Nanobody substitutions against the molybdenum-pterin-binding protein MopA

The target was MopA from Candidatus Brocadiales, possibly a single domain of it.

Target sequence: MFVTHFCFYNRYSFYLTPLCQYRYNASGLMKVKFKIWMEQDGSVAFAEGRRMLLEAVDRLGSLNAAAKELGMSYRAAWGKIKATEKTLGMKLLDVTTGGKGGGGAKLTREARELVSFYNSYMQKISLIAEKEFKLMFKQK

Starting nanobody: DVQLQASGGGSVQAGGSLRLSCVASQNIENFFLVGWYRQVPGSQRERVALILVGKTFYAGSVEGRFTISRDNAKNSIYLQMNNLKPEDSAVYYCRASGAKSYWGQGTQVTVSS

The site comprised helical target residues (Thr87, Leu88, Arg109, Glu110, Glu113, Leu114, Phe117), strand residues (Met38, Gln40) and loop residues (Asp41, Gly89, Met90). Numbering ran sequentially along each chain, without an antibody scheme. All structures and changes in binding came from computation, not experiment. The starting nanobody served as the first lead.

1. The first mutant had valine in place of Leu33 in CDR1, which grazed target Leu88 and Met90, and tyrosine in place of Phe57 in CDR2, which lay against target Arg109, Glu110 and Glu113. Predicted binding was much weaker. No reliable pose emerged, so neither the shorter side chain nor the added hydroxyl could be singled out.

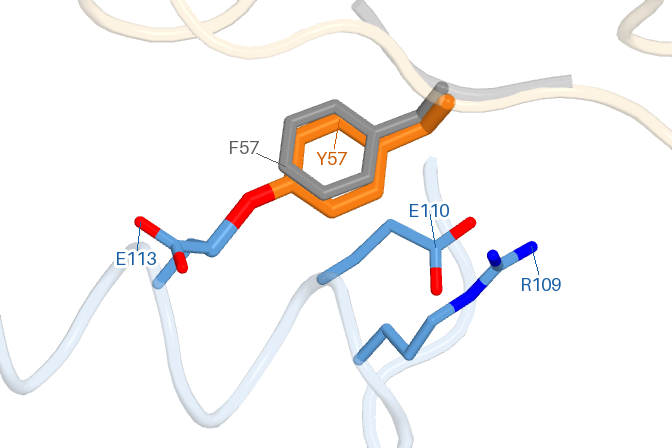
Tyrosine in place of Phe57 near target Arg109, Glu110 and Glu113, with the old side chain gray, the new one orange and target residues blue. In every panel, a dashed line is a polar contact in that particular model; only those that persist from model to model count as bonds in the text.

2. Aspartate went in place of both Ser97 and Gly98 in CDR3. The serine had hydrogen-bonded to target Gln40, while the glycine brushed target Glu39 and Gln40. Predicted affinity decreased sharply. The complex could not be modelled with confidence; two new negative charges may have been unwelcome near target Glu39 and Asp41.

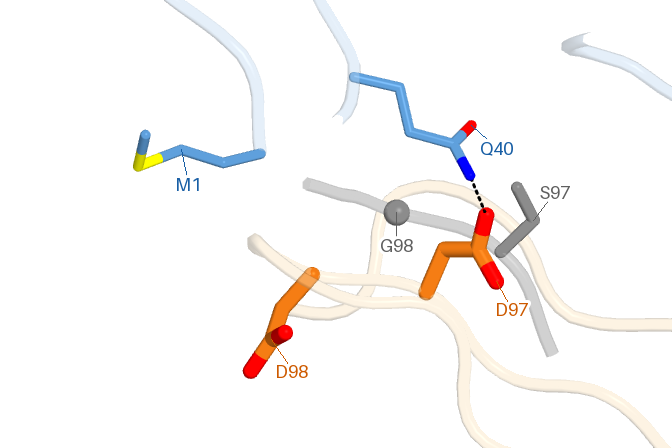
Aspartates in place of Ser97 and Gly98, with target Met1 and Gln40.

3. Leucine was put in place of both Phe57, on the target's charged helical face, and Gly98, beside target Gln40. This was a far poorer predicted binder, without a dependable pose. Losing the flat ring, crowding CDR3, or both could have been responsible.

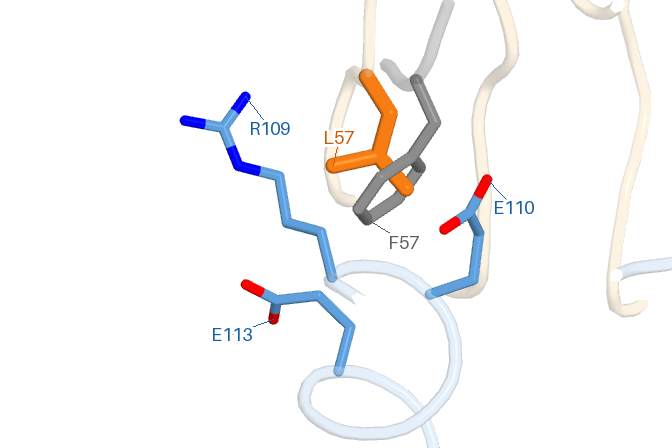
Leucine in place of Phe57, with target Arg109, Glu110 and Glu113.

4. Serine went in place of Phe32 in CDR1, which covered target Met38, Leu88, Leu114 and Phe117, and in place of Ala99 in CDR3, whose backbone bonded to that of target Asp41. Predicted binding was greatly reduced, and placement became uncertain. Uncovering the hydrophobic patch with nothing to compensate was one plausible cause.

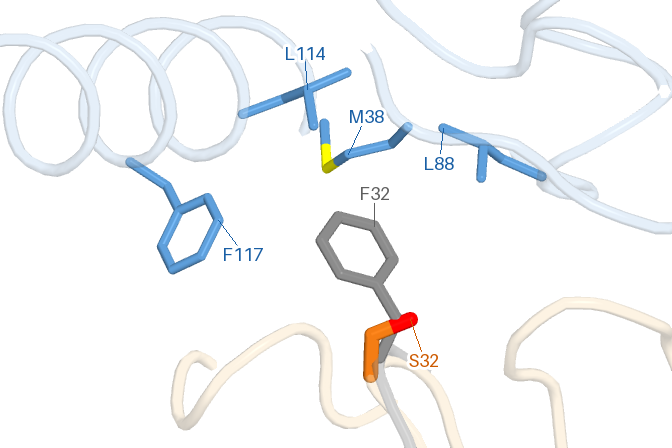
Serine in place of Phe32, overlaid on the earlier pose, with target Met38, Leu88, Leu114 and Phe117.

5. This mutant carried proline in place of Leu52 in CDR2, which rested on target Met90, and isoleucine in place of Ser101 in CDR3, which skimmed target Gln40 and Asp41. Predicted affinity decreased steeply. No trustworthy pose resulted; proline may have distorted CDR2, or isoleucine may have suited its polar surroundings poorly.

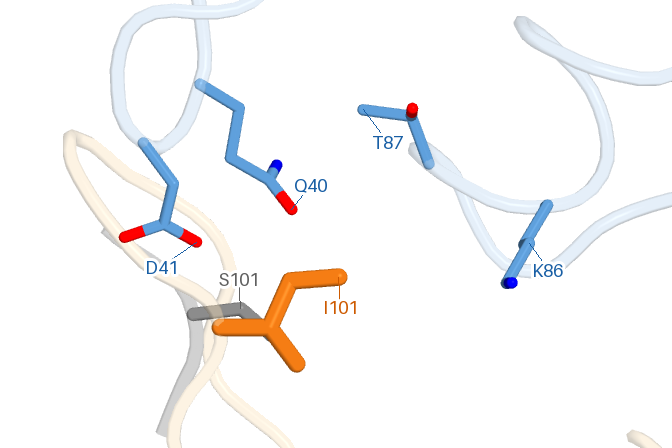
Isoleucine in place of Ser101, overlaid on the earlier pose, with target Gln40, Asp41, Lys86 and Thr87.

6. Glycine in place of Phe32 removed the ring from the target's hydrophobic patch, and phenylalanine in place of Leu52 enlarged a side chain that touched target Met90. Predicted binding was stronger, and this became the current lead. Gly32 made no lasting contact, but Phe52 reached target Met90, Glu113, Leu114 and Phe117, and binder Leu33 settled against target Leu88 and Met90. Together they probably made up for the missing ring.

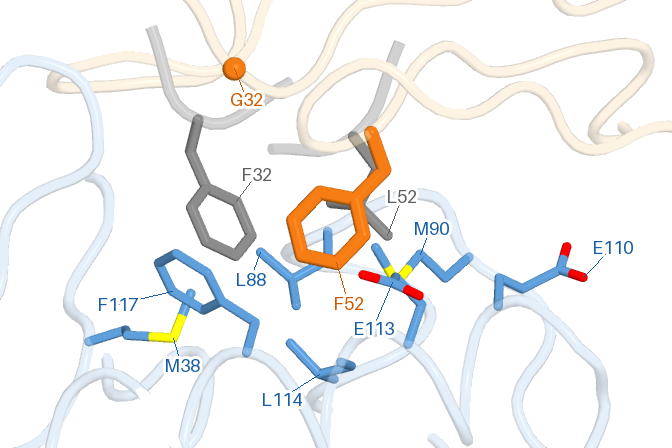
Phenylalanine in place of Leu52 and glycine in place of Phe32, with target Met38, Leu88, Met90, Leu114 and Phe117.

7. Asparagine was put in place of Leu50 in CDR2, which contacted target Met90, and isoleucine in place of Ser101, now hydrogen-bonded to target Gln40. The mutant was a much poorer predicted binder than the current lead. Its pose was unresolved, but each substitution plausibly mismatched its partner: polar against methionine, nonpolar against glutamine.

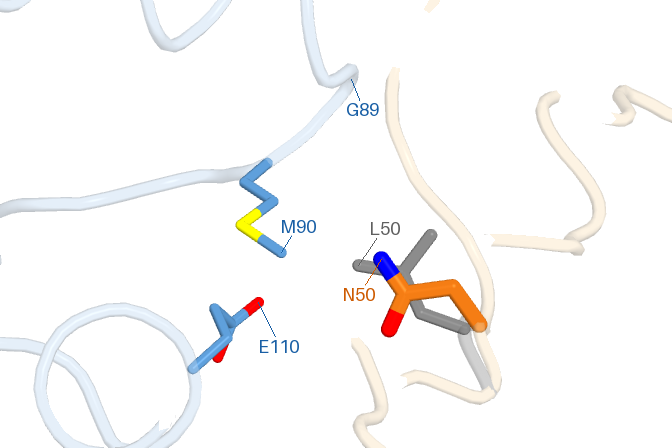
Asparagine in place of Leu50, overlaid on the earlier pose, with target Gly89, Met90 and Glu110.

8. Tyrosine went in place of Lys55 in CDR2, which formed a salt bridge with target Glu113, and in place of Ser97, which lightly touched target Gln40 and Leu88. Predicted binding was far weaker, with no convincing pose. The charge pair was necessarily lost, and a large ring may not have fitted at position 97.

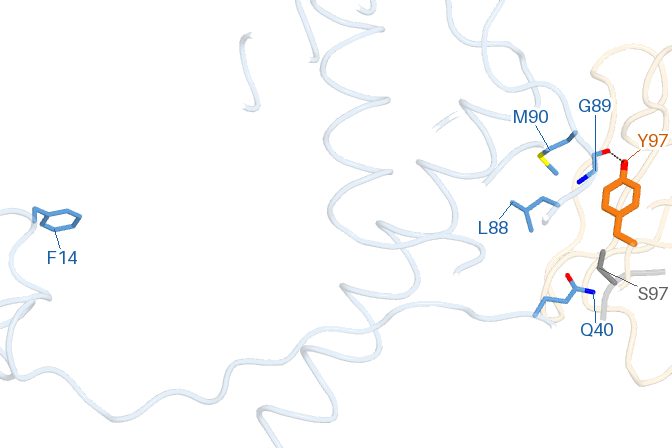
Tyrosine in place of Ser97, with target Phe14, Gln40, Leu88, Gly89 and Met90.

9. Alanine in place of Ser97 removed only a hydroxyl near target Gln40 and Leu88. Predicted binding was reduced. Ala97 still grazed Gln40, and the backbone of binder Thr56 gained a hydrogen bond to target Arg109. However, binder Glu63 lost its salt bridge to that arginine, and binder Lys100 left target Asp41. The hydroxyl perhaps helped position CDR3, though local contacts did not explain the distant changes.

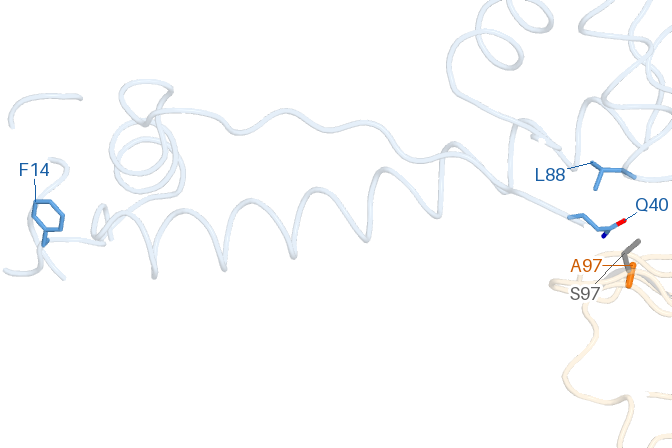
Alanine in place of Ser97, with target Phe14, Gln40 and Leu88.

10. Leucine went in place of Phe31 in CDR1, which had no consistent target contact, and in place of Phe57, over target Arg109, Glu110 and Glu113. There was a large decrease in predicted affinity, and no credible pose. Leu57 was shared with mutant 3, making it the likelier cause, although Phe31 might have supported its own loop.

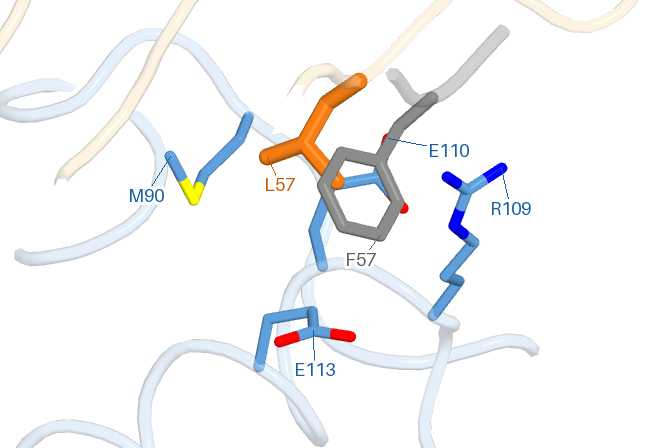
Leucine in place of Phe57, with target Met90, Arg109, Glu110 and Glu113.

11. The sole substitution was alanine in place of Phe57, stripping the ring from those same three charged target residues. Predicted binding was much weaker, and the nanobody could not be placed reliably. This isolated the importance of Phe57, whose broad face probably lay along the aliphatic stems of the arginine and glutamates.

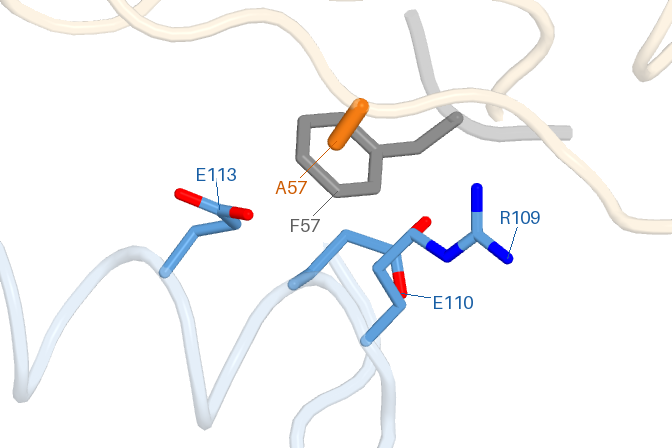
Alanine in place of Phe57, with target Arg109, Glu110 and Glu113.

12. Phenylalanine went in place of Gly32, which lacked steady contacts, and asparagine in place of Leu33, which lay on target Leu88 and Met90. Predicted binding was improved, and the mutant became the current lead. Phe32 again covered target Met38, Leu88, Leu114 and Phe117, now alongside binder Phe52, while Asn33 hydrogen-bonded to the target's Leu88 backbone. Fuller burial and the new bond may both have helped.

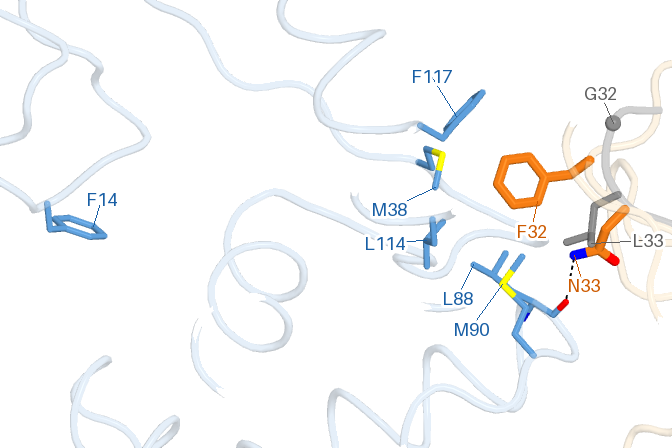
Phenylalanine in place of Gly32 and asparagine in place of Leu33, with target Met38, Leu88, Met90, Leu114 and Phe117.

13. Alanine was put in place of both Ser97 and Gly98, each then hydrogen-bonded to target Gln40, the glycine through its backbone. Predicted affinity decreased greatly. Ala98 kept its bond, but Ala97 only brushed Gln40. Binder Arg95 and Ser101 gained bonds to target Gln40 and Asp41 respectively, yet binder Phe32 lost target Met38, Leu88 and Leu114. A shifted CDR3 apparently gained polar contacts at the expense of hydrophobic packing.

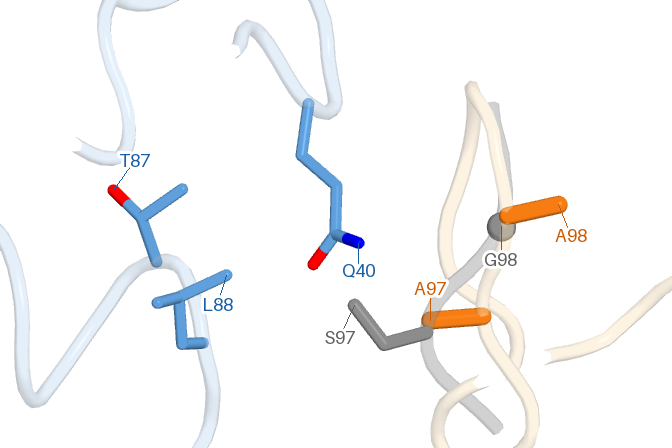
Alanines in place of Ser97 and Gly98, with target Gln40, Thr87 and Leu88.

14. This mutant had phenylalanine in place of Leu50, on target Met90, and tyrosine in place of Phe52, on target Met90, Glu113, Leu114 and Phe117. It was a far poorer predicted binder. With the pose in doubt, crowding around Met90 and burial of a hydroxyl were both possible explanations.

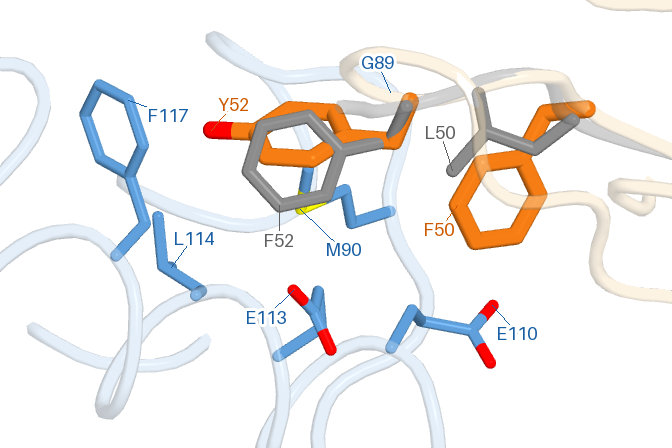
Phenylalanine in place of Leu50 and tyrosine in place of Phe52, overlaid on the earlier pose, with target Met90, Glu113, Leu114 and Phe117.

15. Asparagine went in place of Val53 in CDR2, which leaned on target Glu113 and Phe117. Predicted affinity increased, giving a new current lead. Asn53 gave up Phe117 but stayed against Glu113 and hydrogen-bonded to it, and the binder's Thr56 backbone bonded to target Arg109. An amide probably suited the neighboring carboxylate better than valine's methyl groups had.

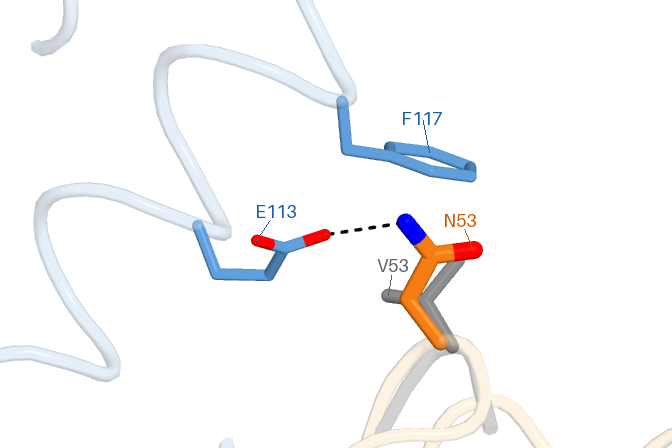
Asparagine in place of Val53, with target Glu113 and Phe117.

16. Histidine in place of Phe57, on the charged helix, was combined with alanine in place of Gly98, backbone-bonded to target Gln40. Predicted binding was weaker. His57 retained target Arg109 and Glu110 but not Glu113, and binder Thr56 lost its bond. Ala98 kept its own, while binder Arg95 and Ser101 gained the same bonds as in mutant 13. Binder Ser101 also lost target Gln40, and Phe32 lost target Leu114. Both the smaller ring and a shifted CDR3 may have contributed.

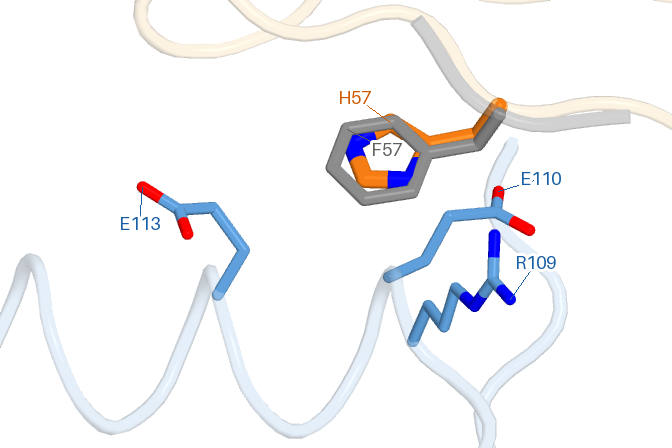
Histidine in place of Phe57, with target Arg109, Glu110 and Glu113.

17. Serine went in place of Leu50, which lay against target Met90 and Glu110, and threonine in place of Lys100 in CDR3, which rested on target Asp41. The result was a poorer predicted binder. Ser50 hydrogen-bonded to Glu110 and Thr100 to Asp41. Binder Phe32 and Asn33 reached Met90, and Asn33 bonded to the target's Gly89 backbone, but binder Arg95 lost its bond to the target's Leu88 backbone. The new contacts seemingly did not repay the lost packing and positive charge.

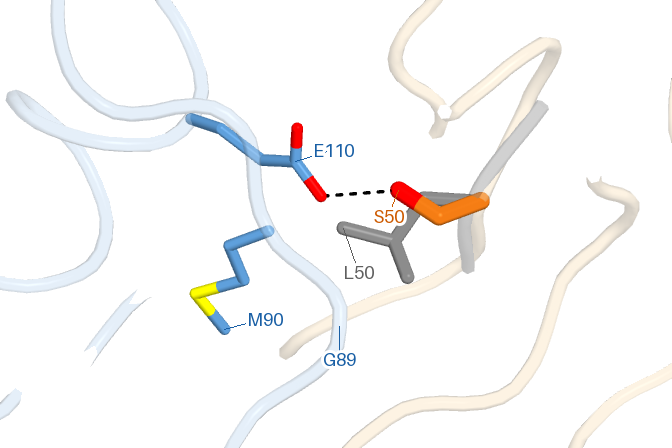
Serine in place of Leu50, with target Gly89, Met90 and Glu110.

18. Glycine was put in place of Asn53 and aspartate in place of Lys55, changing the residues that held target Glu113 by a hydrogen bond and a salt bridge. Predicted binding was greatly reduced, and no pose was well supported. Both interactions were forfeited, and the aspartate probably repelled the glutamate.

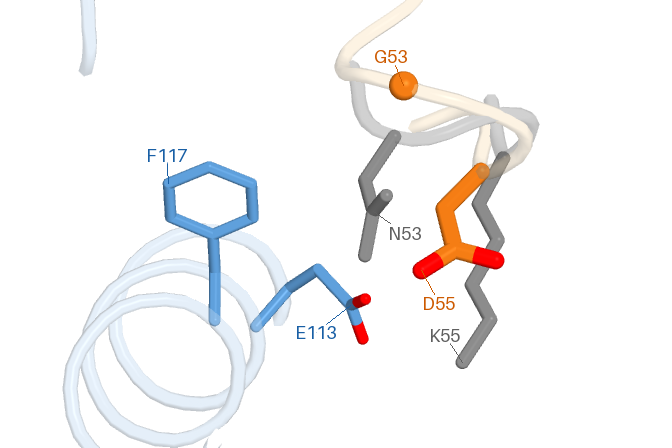
Glycine in place of Asn53 and aspartate in place of Lys55, overlaid on the earlier pose, with target Glu113 and Phe117.

Mutant 15 was the best overall, a far better predicted binder than the start, with a confidently modelled interface. It carried asparagine in place of Leu33, phenylalanine in place of Leu52 and asparagine in place of Val53, with Phe32 restored.

Final nanobody: DVQLQASGGGSVQAGGSLRLSCVASQNIENFFNVGWYRQVPGSQRERVALIFNGKTFYAGSVEGRFTISRDNAKNSIYLQMNNLKPEDSAVYYCRASGAKSYWGQGTQVTVSS

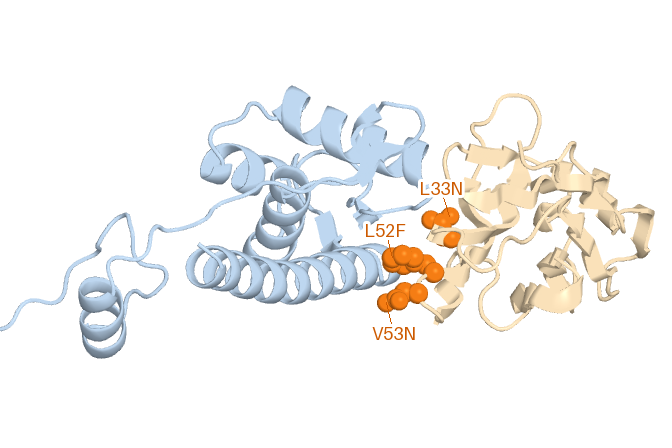
The final complex, with the target pale blue, the binder pale orange and side chains that differ from the start as orange spheres.

The predictions favored phenylalanines at binder positions 32 and 52 over the target's Met38, Leu88, Met90, Leu114 and Phe117, with leucine at 50 beside Met90. Position 32 tolerated glycine when Phe52 was present. On the target's charged helix, they favored binder Phe57 for packing, Asn53 as a hydrogen-bond donor and Lys55 as a counter-charge to Glu113, while framework Arg47 paired with Glu110. The target's backbone from Thr87 to Gly89 took hydrogen bonds from binder Asn33, Tyr37, Arg95 and Ser101. Near target Gln40 and Asp41, the preferred CDR3 kept small Ser97, Gly98, Ala99 and Ser101, together with Lys100.

The predictions argued most directly against removing the Phe57 ring or the Ser97 hydroxyl. Paired substitutions also suggested avoiding bulk or negative charge at binder positions 97 and 98, polar or larger residues at 50, proline or tyrosine at 52, and loss of the positive charge at 55. Extra hydrogen bonds were not favored when hydrophobic packing was lost with them.